Client: The target is a bacterial addiction module antidote protein of the HigA family: MLRTKRLPNIHPGEVLREEFMQPLGLSSYRLAKELHVTQPRVNDLVLEKRGVTADMALRLGTYFATGPEFWMNLQQAFELEEAQRAAGTSVSKIRPRDSQKAGQALRPPL

My starting minibinder is: SLLAKIFTPENIERVEKAYEEIKSELPPETREKVEKKGSPDVVINMAFVYGLREAKKKGKPTDLLEYVLYALIEILQ

Computed backbone of the complex, before any changes:
């Protein structure tokens, strides 16, 4: 998974569906009522069509007693891996500021 | 849920210590790649998720932390 893609990237919605909802017998409808959000918000997360926002992380973290950081960390890992795959080598072309010789790293004046 | 039961402060601390030990033993080039995968907290959370998934697949929940540590090694290698 780190380098060989032996394991697929894990979407936070998969974790919610398989590790929390299925064991507890929770439908998207019931969970939405417990979280005080709309059913489409939960359903889209469960179907992996939408990521975990900070607001949803707070709600999930409260309801399941994981804390919000559990959900935000899963989302961060998913987003970083997806972005790395999409970017290919283009990000490696960015020169770190400290490796820069004197020159063209300025924002121009208005 | 079973994940919530093993994702405790005590177990997190044990996995954090394992993370630092493994990371400190990696060659510099491998260490750089691992650090690009995310913060220590991100890697540790992933280890718990993958470890739990493997333990469920094997039907052996008695060794959950062992599966978490194995997953951690796989992520870091």
């Amino acid at each position: 998974m780190l380098r060989t893609k032996r394991l697929p990237n894990i979407h936070p919605g998969e974790v919610l569906r398989e590790e929390f909802m299925q064991p507890l017998g929770l439908s998207s409808y019931r969970l939405a009522k417990e979280l005080h959000v709309t059913q489409p918000r939960v359903n889209d997360l469960v179907l992996e069509k939408r990521g975990v926002t900070a607001d949803m992380a707070l709600r999930l973290g409260t309801y399941f007693a994981t804390g919000p950081e559990f959900w935000m960390n899963l989302q961060q890992a998913f987003e970083l891996e997806e972005a790395q795959r999409a970017a290919g080598t283009s990000v490696s072309k960015i020169r770190p500021r400290d490796s820069q010789k004197a020159g063209q790293a300025l924002r121009p004046p208005l | 849920s079973l994940l919530a039961k093993i994702f405790t402060p005590e177990n997190i601390e044990r996995v954090e210590k394992a993370y630092e030990e493994i990371k400190s033993e990696l060659p510099p080039e491998t260490r750089e790649k691992v650090e690009k995968k995310g913060s220590p907290d991100v890697v540790i959370n992933m280890a718990f998720v993958y470890g739990l998934r493997e333990a469920k697949k094997k039907g052996k929940p008695t060794d959950l932390l062992e599966y978490v540590l194995y997953a951690l090694i796989e992520i870091l290698q």

How does it sit?

Consultant: Mostly along its fourth helix. There the binder's Val42, Met46, Val49 and Tyr50 lie against target Asn73, Ala77, Ile10, Val15 and Leu7, while its Arg53 and Lys56 form salt bridges with target Glu14 and Glu19. Near the binder's N-terminus, Leu3 and Phe7 meet a patch formed by target Phe20 and Phe70. All structures here are computed, and each outcome comes from comparing predicted interfaces, with nothing measured.

Client: Take that as the baseline. What do D41S and I75L do in the binder?

Consultant: Asp41 only grazes target Asn73, and Ile75 has no steady contact. The pair ranks higher and becomes the baseline. Ser41 hydrogen-bonds to Asn73, including through its backbone, and Leu75 reaches target Leu7. Either the polar pairing or the hydrophobic contact could account for the gain.

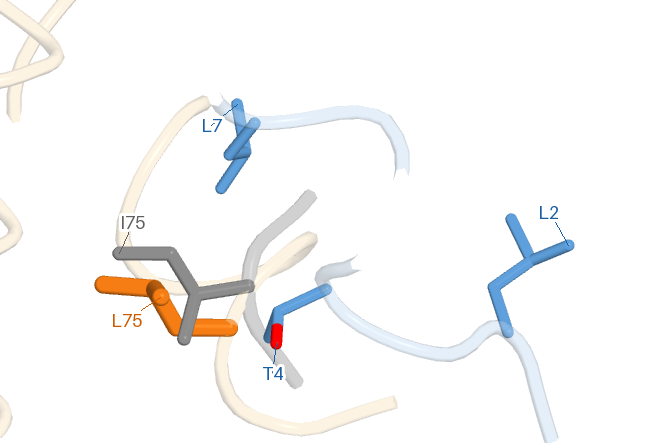
I75L near target Leu2, Thr4 and Leu7, with the old side chain gray, the new one orange and target residues blue. Dashes in these pictures mark polar contacts in a single prediction; the description keeps to bonds found in a majority of the models.

Client: What about K37I with L52R?

Consultant: Lys37 rests against target Met1, and Leu52 against target Glu19. This variant is predicted to bind far worse, so the baseline stays. The model cannot place it reliably, which leaves no contacts to explain why.

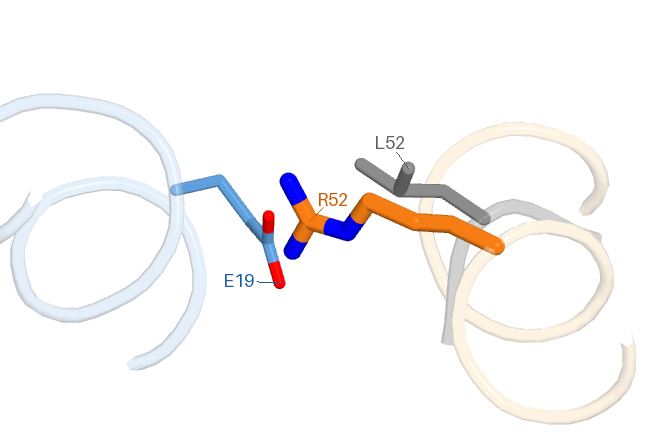
L52R near target Glu19, laid onto the earlier design's pose.

Client: And F7E with K56R?

Consultant: Phe7 lies against target Phe70, and Lys56 pairs with target Glu19. The design ranks far lower, has no dependable pose and is dropped. Arginine keeps the positive charge, so I suspect the glutamate, which would put a charge against an aromatic surface.

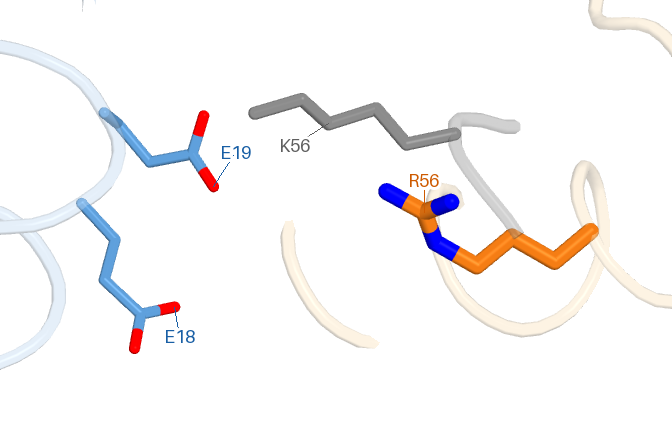
K56R near target Glu18 and Glu19, laid onto the earlier design's pose.

Client: How does a round of L3A and K37R go?

Consultant: Leu3 covers target Phe20 and Phe70, while Lys37 touches target Met1. By the model, the result is far less likely to bind, and the baseline holds. Its placement is uncertain, but alanine may be too short to cover those rings.

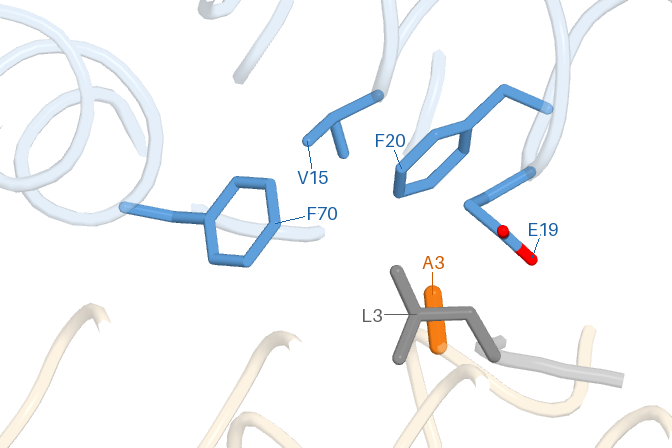
L3A near target Val15, Glu19, Phe20 and Phe70.

Client: Suppose I make T30R and N45D.

Consultant: Thr30 has no lasting target contact, and Asn45 sits against target Phe70 and Asn73. This ranks far higher, and both swaps carry forward. Asp45 keeps those contacts and adds a hydrogen bond to Asn73, whose amide is a good donor for a carboxylate. Binder Val49 also gains target Leu74. Arg30 makes no steady contact, so Asp45 is the likelier cause, though neither is tried alone.

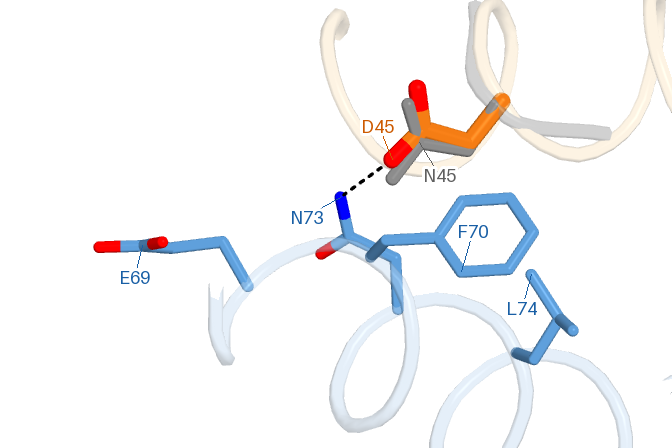
N45D near target Glu69, Phe70, Asn73 and Leu74.

Client: What happens with M46L and L75H?

Consultant: Met46 spans target Leu74 and Ala77. Leu75 touches target Leu7, and its backbone hydrogen-bonds to target Arg3. Predicted binding is far worse, so neither swap stays. Leu46 keeps Ala77 but loses Leu74, perhaps for lack of methionine's reach. His75 still meets Leu7, but is more polar and loses the bond to Arg3.

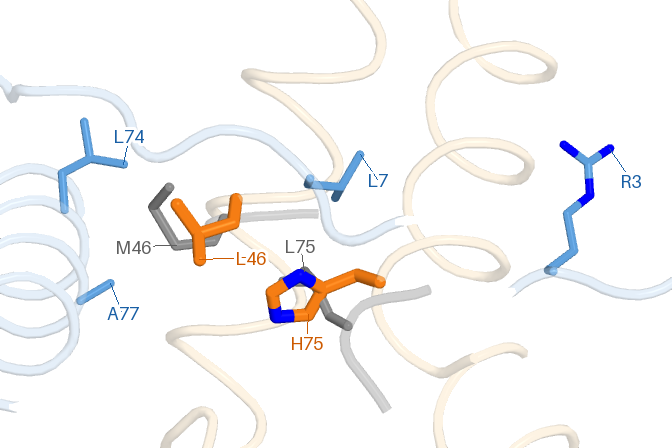
M46L and L75H near target Arg3, Leu7, Leu74 and Ala77.

Client: How about L3M with G38Y?

Consultant: Leu3 sits on target Phe20 and Phe70, and Gly38, in a loop, just brushes target Gln76. The model finds this version more likely to bind, making it the baseline. Met3 lies against target Glu19 and Phe20, while Tyr38 reaches target Leu2, Ala77 and Leu80. The ring plausibly buries hydrophobic surface that glycine leaves open, and methionine, unlike alanine, keeps position 3 substantial.

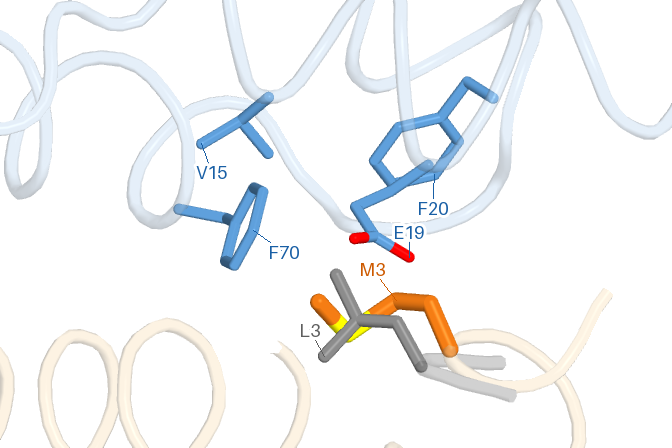
L3M near target Val15, Glu19, Phe20 and Phe70.

Client: And R30K plus L52H?

Consultant: Arg30 has no regular partner on the target, and Leu52 leans on target Glu19. The pair ranks lower and is set aside. Lys30 finds no partner either, and His52 only skims Glu19. Binder Leu2 gains target Pro23 as Ser1 loses it, and Val49 loses target Ile10, so the nearby fit may loosen.

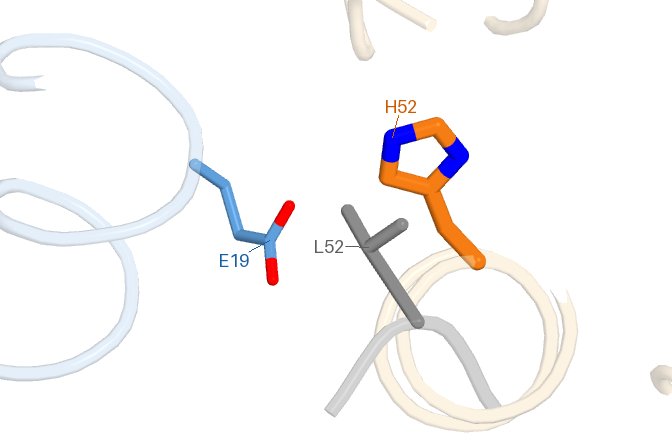
L52H near target Glu19.

Client: What do F7M and V49L give?

Consultant: Phe7 touches target Thr66 and Phe70. Val49 nestles among target Ile10, Val15, Phe70 and Leu74. The variant is predicted to bind far worse, leaving the baseline unchanged. Met7 loses Thr66, and Leu49 loses Phe70 and Leu74, although binder Glu74 gains a salt bridge to target Arg6. Both replacements are hydrophobic, so shape probably matters here.

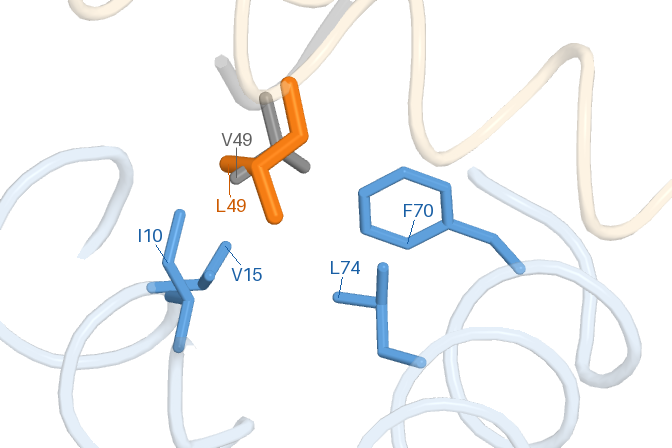
V49L near target Ile10, Val15, Phe70 and Leu74.

Client: Consider A4M with K37L.

Consultant: Ala4 makes no steady contact, and Lys37 lightly touches target Met1, Leu2, Leu80, Glu81 and Gln84. This design ranks higher and takes over as the baseline. Met4 reaches target Phe20 and Phe64, whereas Leu37 only brushes target Leu80, Gln84 and Leu110. Wider coverage of the aromatic patch seems the better explanation, though the swaps come together.

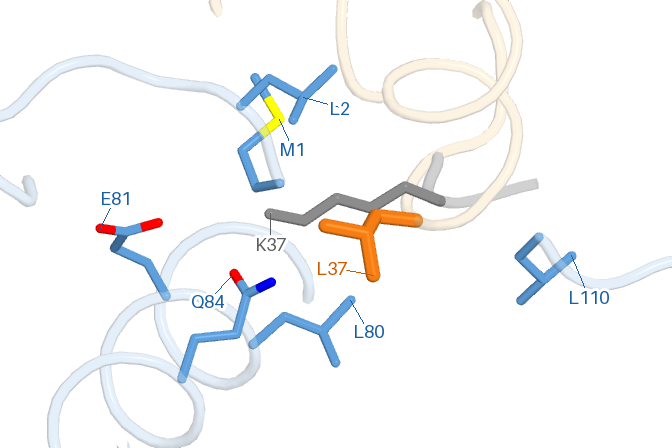
K37L near target Met1, Leu2, Leu80, Glu81, Gln84 and Leu110.

Client: What about K33E and V42T?

Consultant: Lys33 has no stable target contact, and Val42 rests on target Asn73. The ranking is about the same, so the baseline stays. Thr42 adds hydrogen bonds to target Asn73 and Gln76, and both Glu33 and Arg30 bond to the backbone of target Met1. Such bonds may merely replace ones made with water.

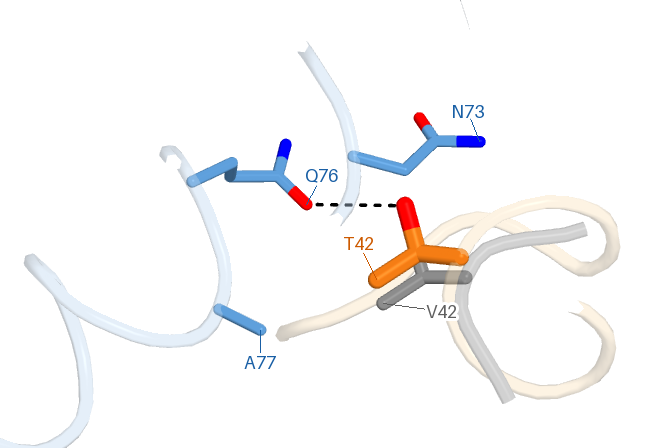
V42T near target Asn73, Gln76 and Ala77.

Client: And a round with K56F and E74M?

Consultant: Lys56 forms its salt bridge with target Glu19, while binder Glu74 grazes target Leu7. Binding is far less likely, by the model, and the pair is discarded. No trustworthy pose emerges. Phenylalanine cannot make the salt bridge, but charge may not be everything, since the pair containing K56R also ranks far lower.

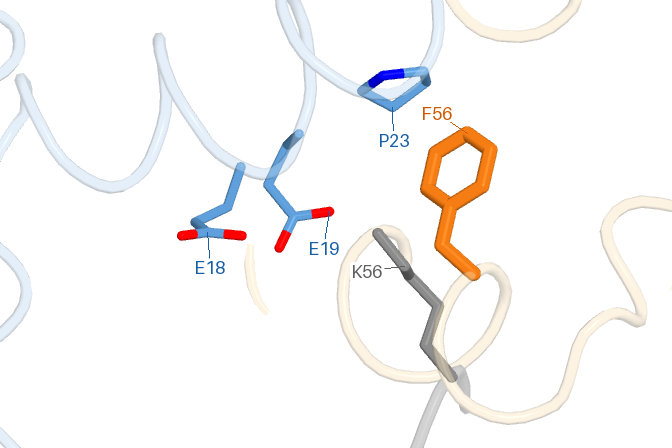
K56F near target Glu18, Glu19 and Pro23.

Client: How do V34W and V49Y fare?

Consultant: Val34 has no steady target contact, and Val49 fills the pocket of target Ile10, Val15, Phe70 and Leu74. They rank far lower and are left behind. The model settles on no clear arrangement. Tyrosine may overfill that pocket, and tryptophan could disturb the binder's own fold.

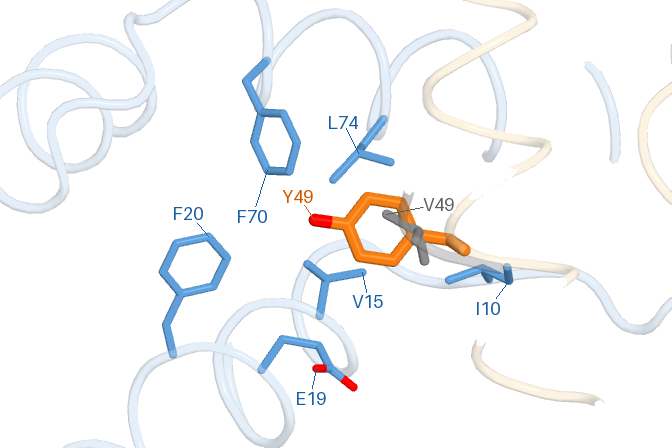
V49Y near target Ile10, Val15, Glu19, Phe20, Phe70 and Leu74.

Client: Say I try R30H with Y38Q.

Consultant: Arg30 still has no consistent target partner, and Tyr38 lies on target Leu80. The prediction is for far worse binding, so both are retained as they were. His30 makes no steady contact, and Gln38 trades Leu80 for a hydrogen bond to target Gln76. The binder shifts, with its Tyr50 losing target Leu7 and Pro8. Tyr38 may help hold the whole pose.

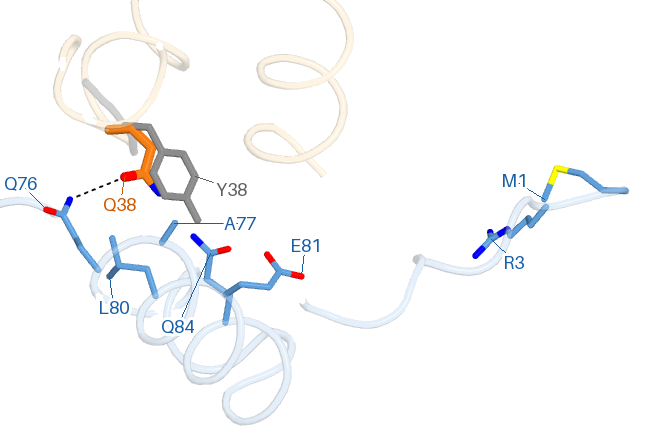
Y38Q near target Gln76, Ala77, Leu80, Glu81 and Gln84.

Client: What of L37M and E74D?

Consultant: Leu37 skims target Leu80, Gln84 and Leu110, and binder Glu74 skims target Leu7. Predicted binding is essentially unchanged, and the baseline stands. Met37 makes the same light contacts, and Asp74 brushes target Arg6. Binder Tyr38 and Val43 pick up target Leu2, to no evident benefit. These edge positions seem to tolerate similar side chains.

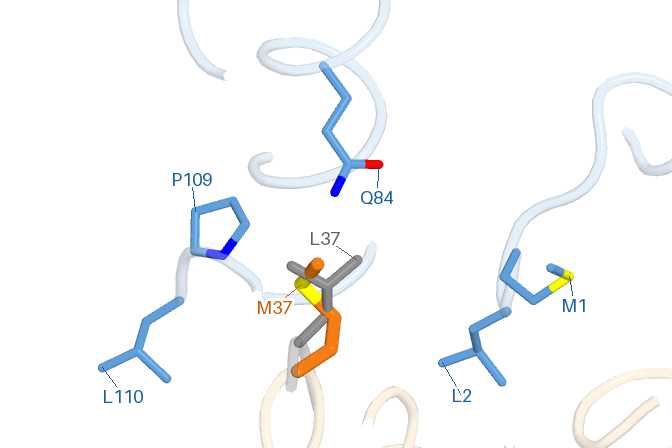
L37M near target Met1, Leu2, Gln84, Pro109 and Leu110.

Client: And Y38H with V49W?

Consultant: Tyr38 covers target Leu80, and Val49 sits among target Ile10, Val15, Phe70 and Leu74. This ranks far lower and is not kept. His38 holds on to Leu80, and Trp49 keeps the pocket contacts while adding target Glu19. But the pose moves: binder Ser1, Met3 and Phe7 lose target Pro23, Phe20 and Thr66, respectively. The bulky ring probably props the binder away.

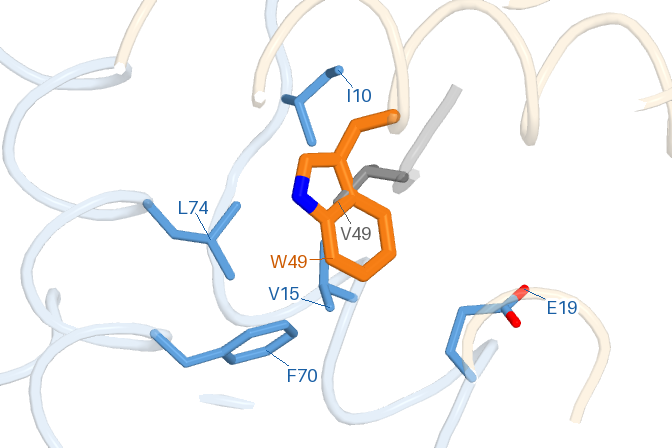
V49W near target Ile10, Val15, Glu19, Phe70 and Leu74.

Client: What do Y38V and Y50D do?

Consultant: Tyr38 meets target Leu80. Tyr50 lies along target Leu7, Pro8 and Ile10, hydrogen-bonding to the Pro8 backbone. The model rates the variant far less likely to bind, so the tyrosines stay. Its pose is unresolved, but a short, charged aspartate seems poorly suited to that hydrophobic loop, and valine may fall short of Leu80.

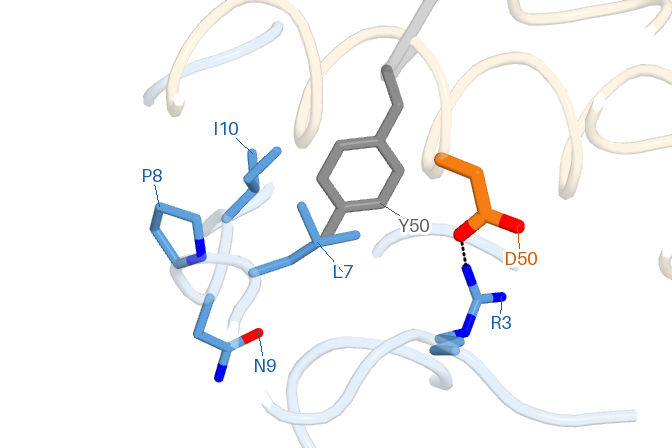
Y50D near target Arg3, Leu7, Pro8, Asn9 and Ile10.

Client: How about R30V and L52K?

Consultant: Arg30 lacks a steady contact, and Leu52 now only grazes target Glu19. The design is predicted to bind far worse, and the baseline remains. There is no reliable pose, and such faint original contacts do not explain the drop. Either residue might support the binder's own structure.

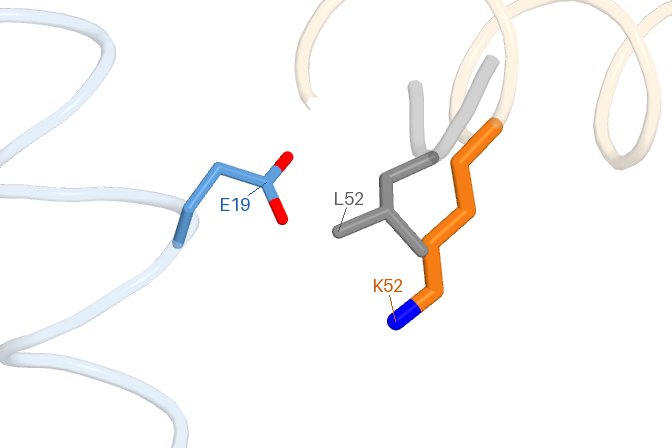
L52K near target Glu19.

Client: And Y38F together with R53Y?

Consultant: Tyr38 rests on target Leu80, while Arg53 lies against target Ile10 and forms a salt bridge with target Glu14. The pair ranks far lower, cannot be placed with confidence and is dropped. Losing the salt bridge is the likelier cause, though Tyr38's hydroxyl could matter too.

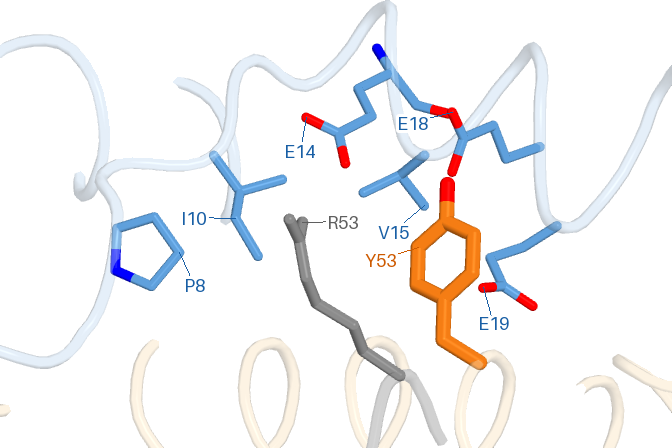
R53Y near target Pro8, Ile10, Glu14, Val15, Glu18 and Glu19, laid onto the earlier design's pose.

Client: Which design comes out best overall?

Consultant: The one carrying L3M, A4M, T30R, K37L, G38Y, D41S, N45D and I75L. It ranks far higher than the start, and the model is confident in its interface. Its sequence is: SLMMKIFTPENIERVEKAYEEIKSELPPERREKVEKLYSPSVVIDMAFVYGLREAKKKGKPTDLLEYVLYALIELLQ

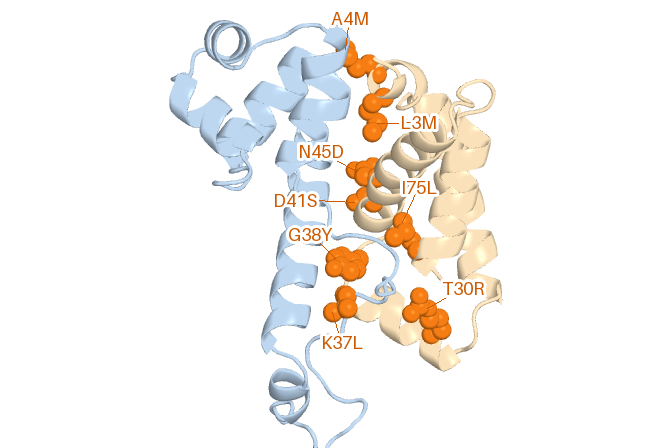
The whole final complex, with the target pale blue, the binder pale orange and side chains that differ from the start as orange spheres.

Client: So what does this target want from a binder?

Consultant: Since the swaps come in pairs, each position's role is an inference. The predictions favor a close-fitting fourth helix, with compact Val49 in the pocket of target Ile10, Val15, Phe70 and Leu74, long Met46 across target Leu74 and Ala77, and Tyr50 along the target's Leu7 to Ile10 loop. They favor small hydrogen-bonding residues, Ser41 and Asp45, facing target Asn73, and positive Arg53 and Lys56 opposite target Glu14 and Glu19.

Around that helix, they favor sizeable hydrophobic side chains, Met3, Met4 and Phe7, over the patch of target Phe20, Phe64 and Phe70, with Tyr38 on target Leu80 and Leu75 on target Leu7.

They argue against enlarging position 49, shrinking position 3, replacing the aromatic residues at 7, 38 and 50, or giving up the salt bridges. Binder Arg30 and Leu52 are also best left alone, although their contacts do not show why. Extra hydrogen bonds at the rim bring no clear predicted gain.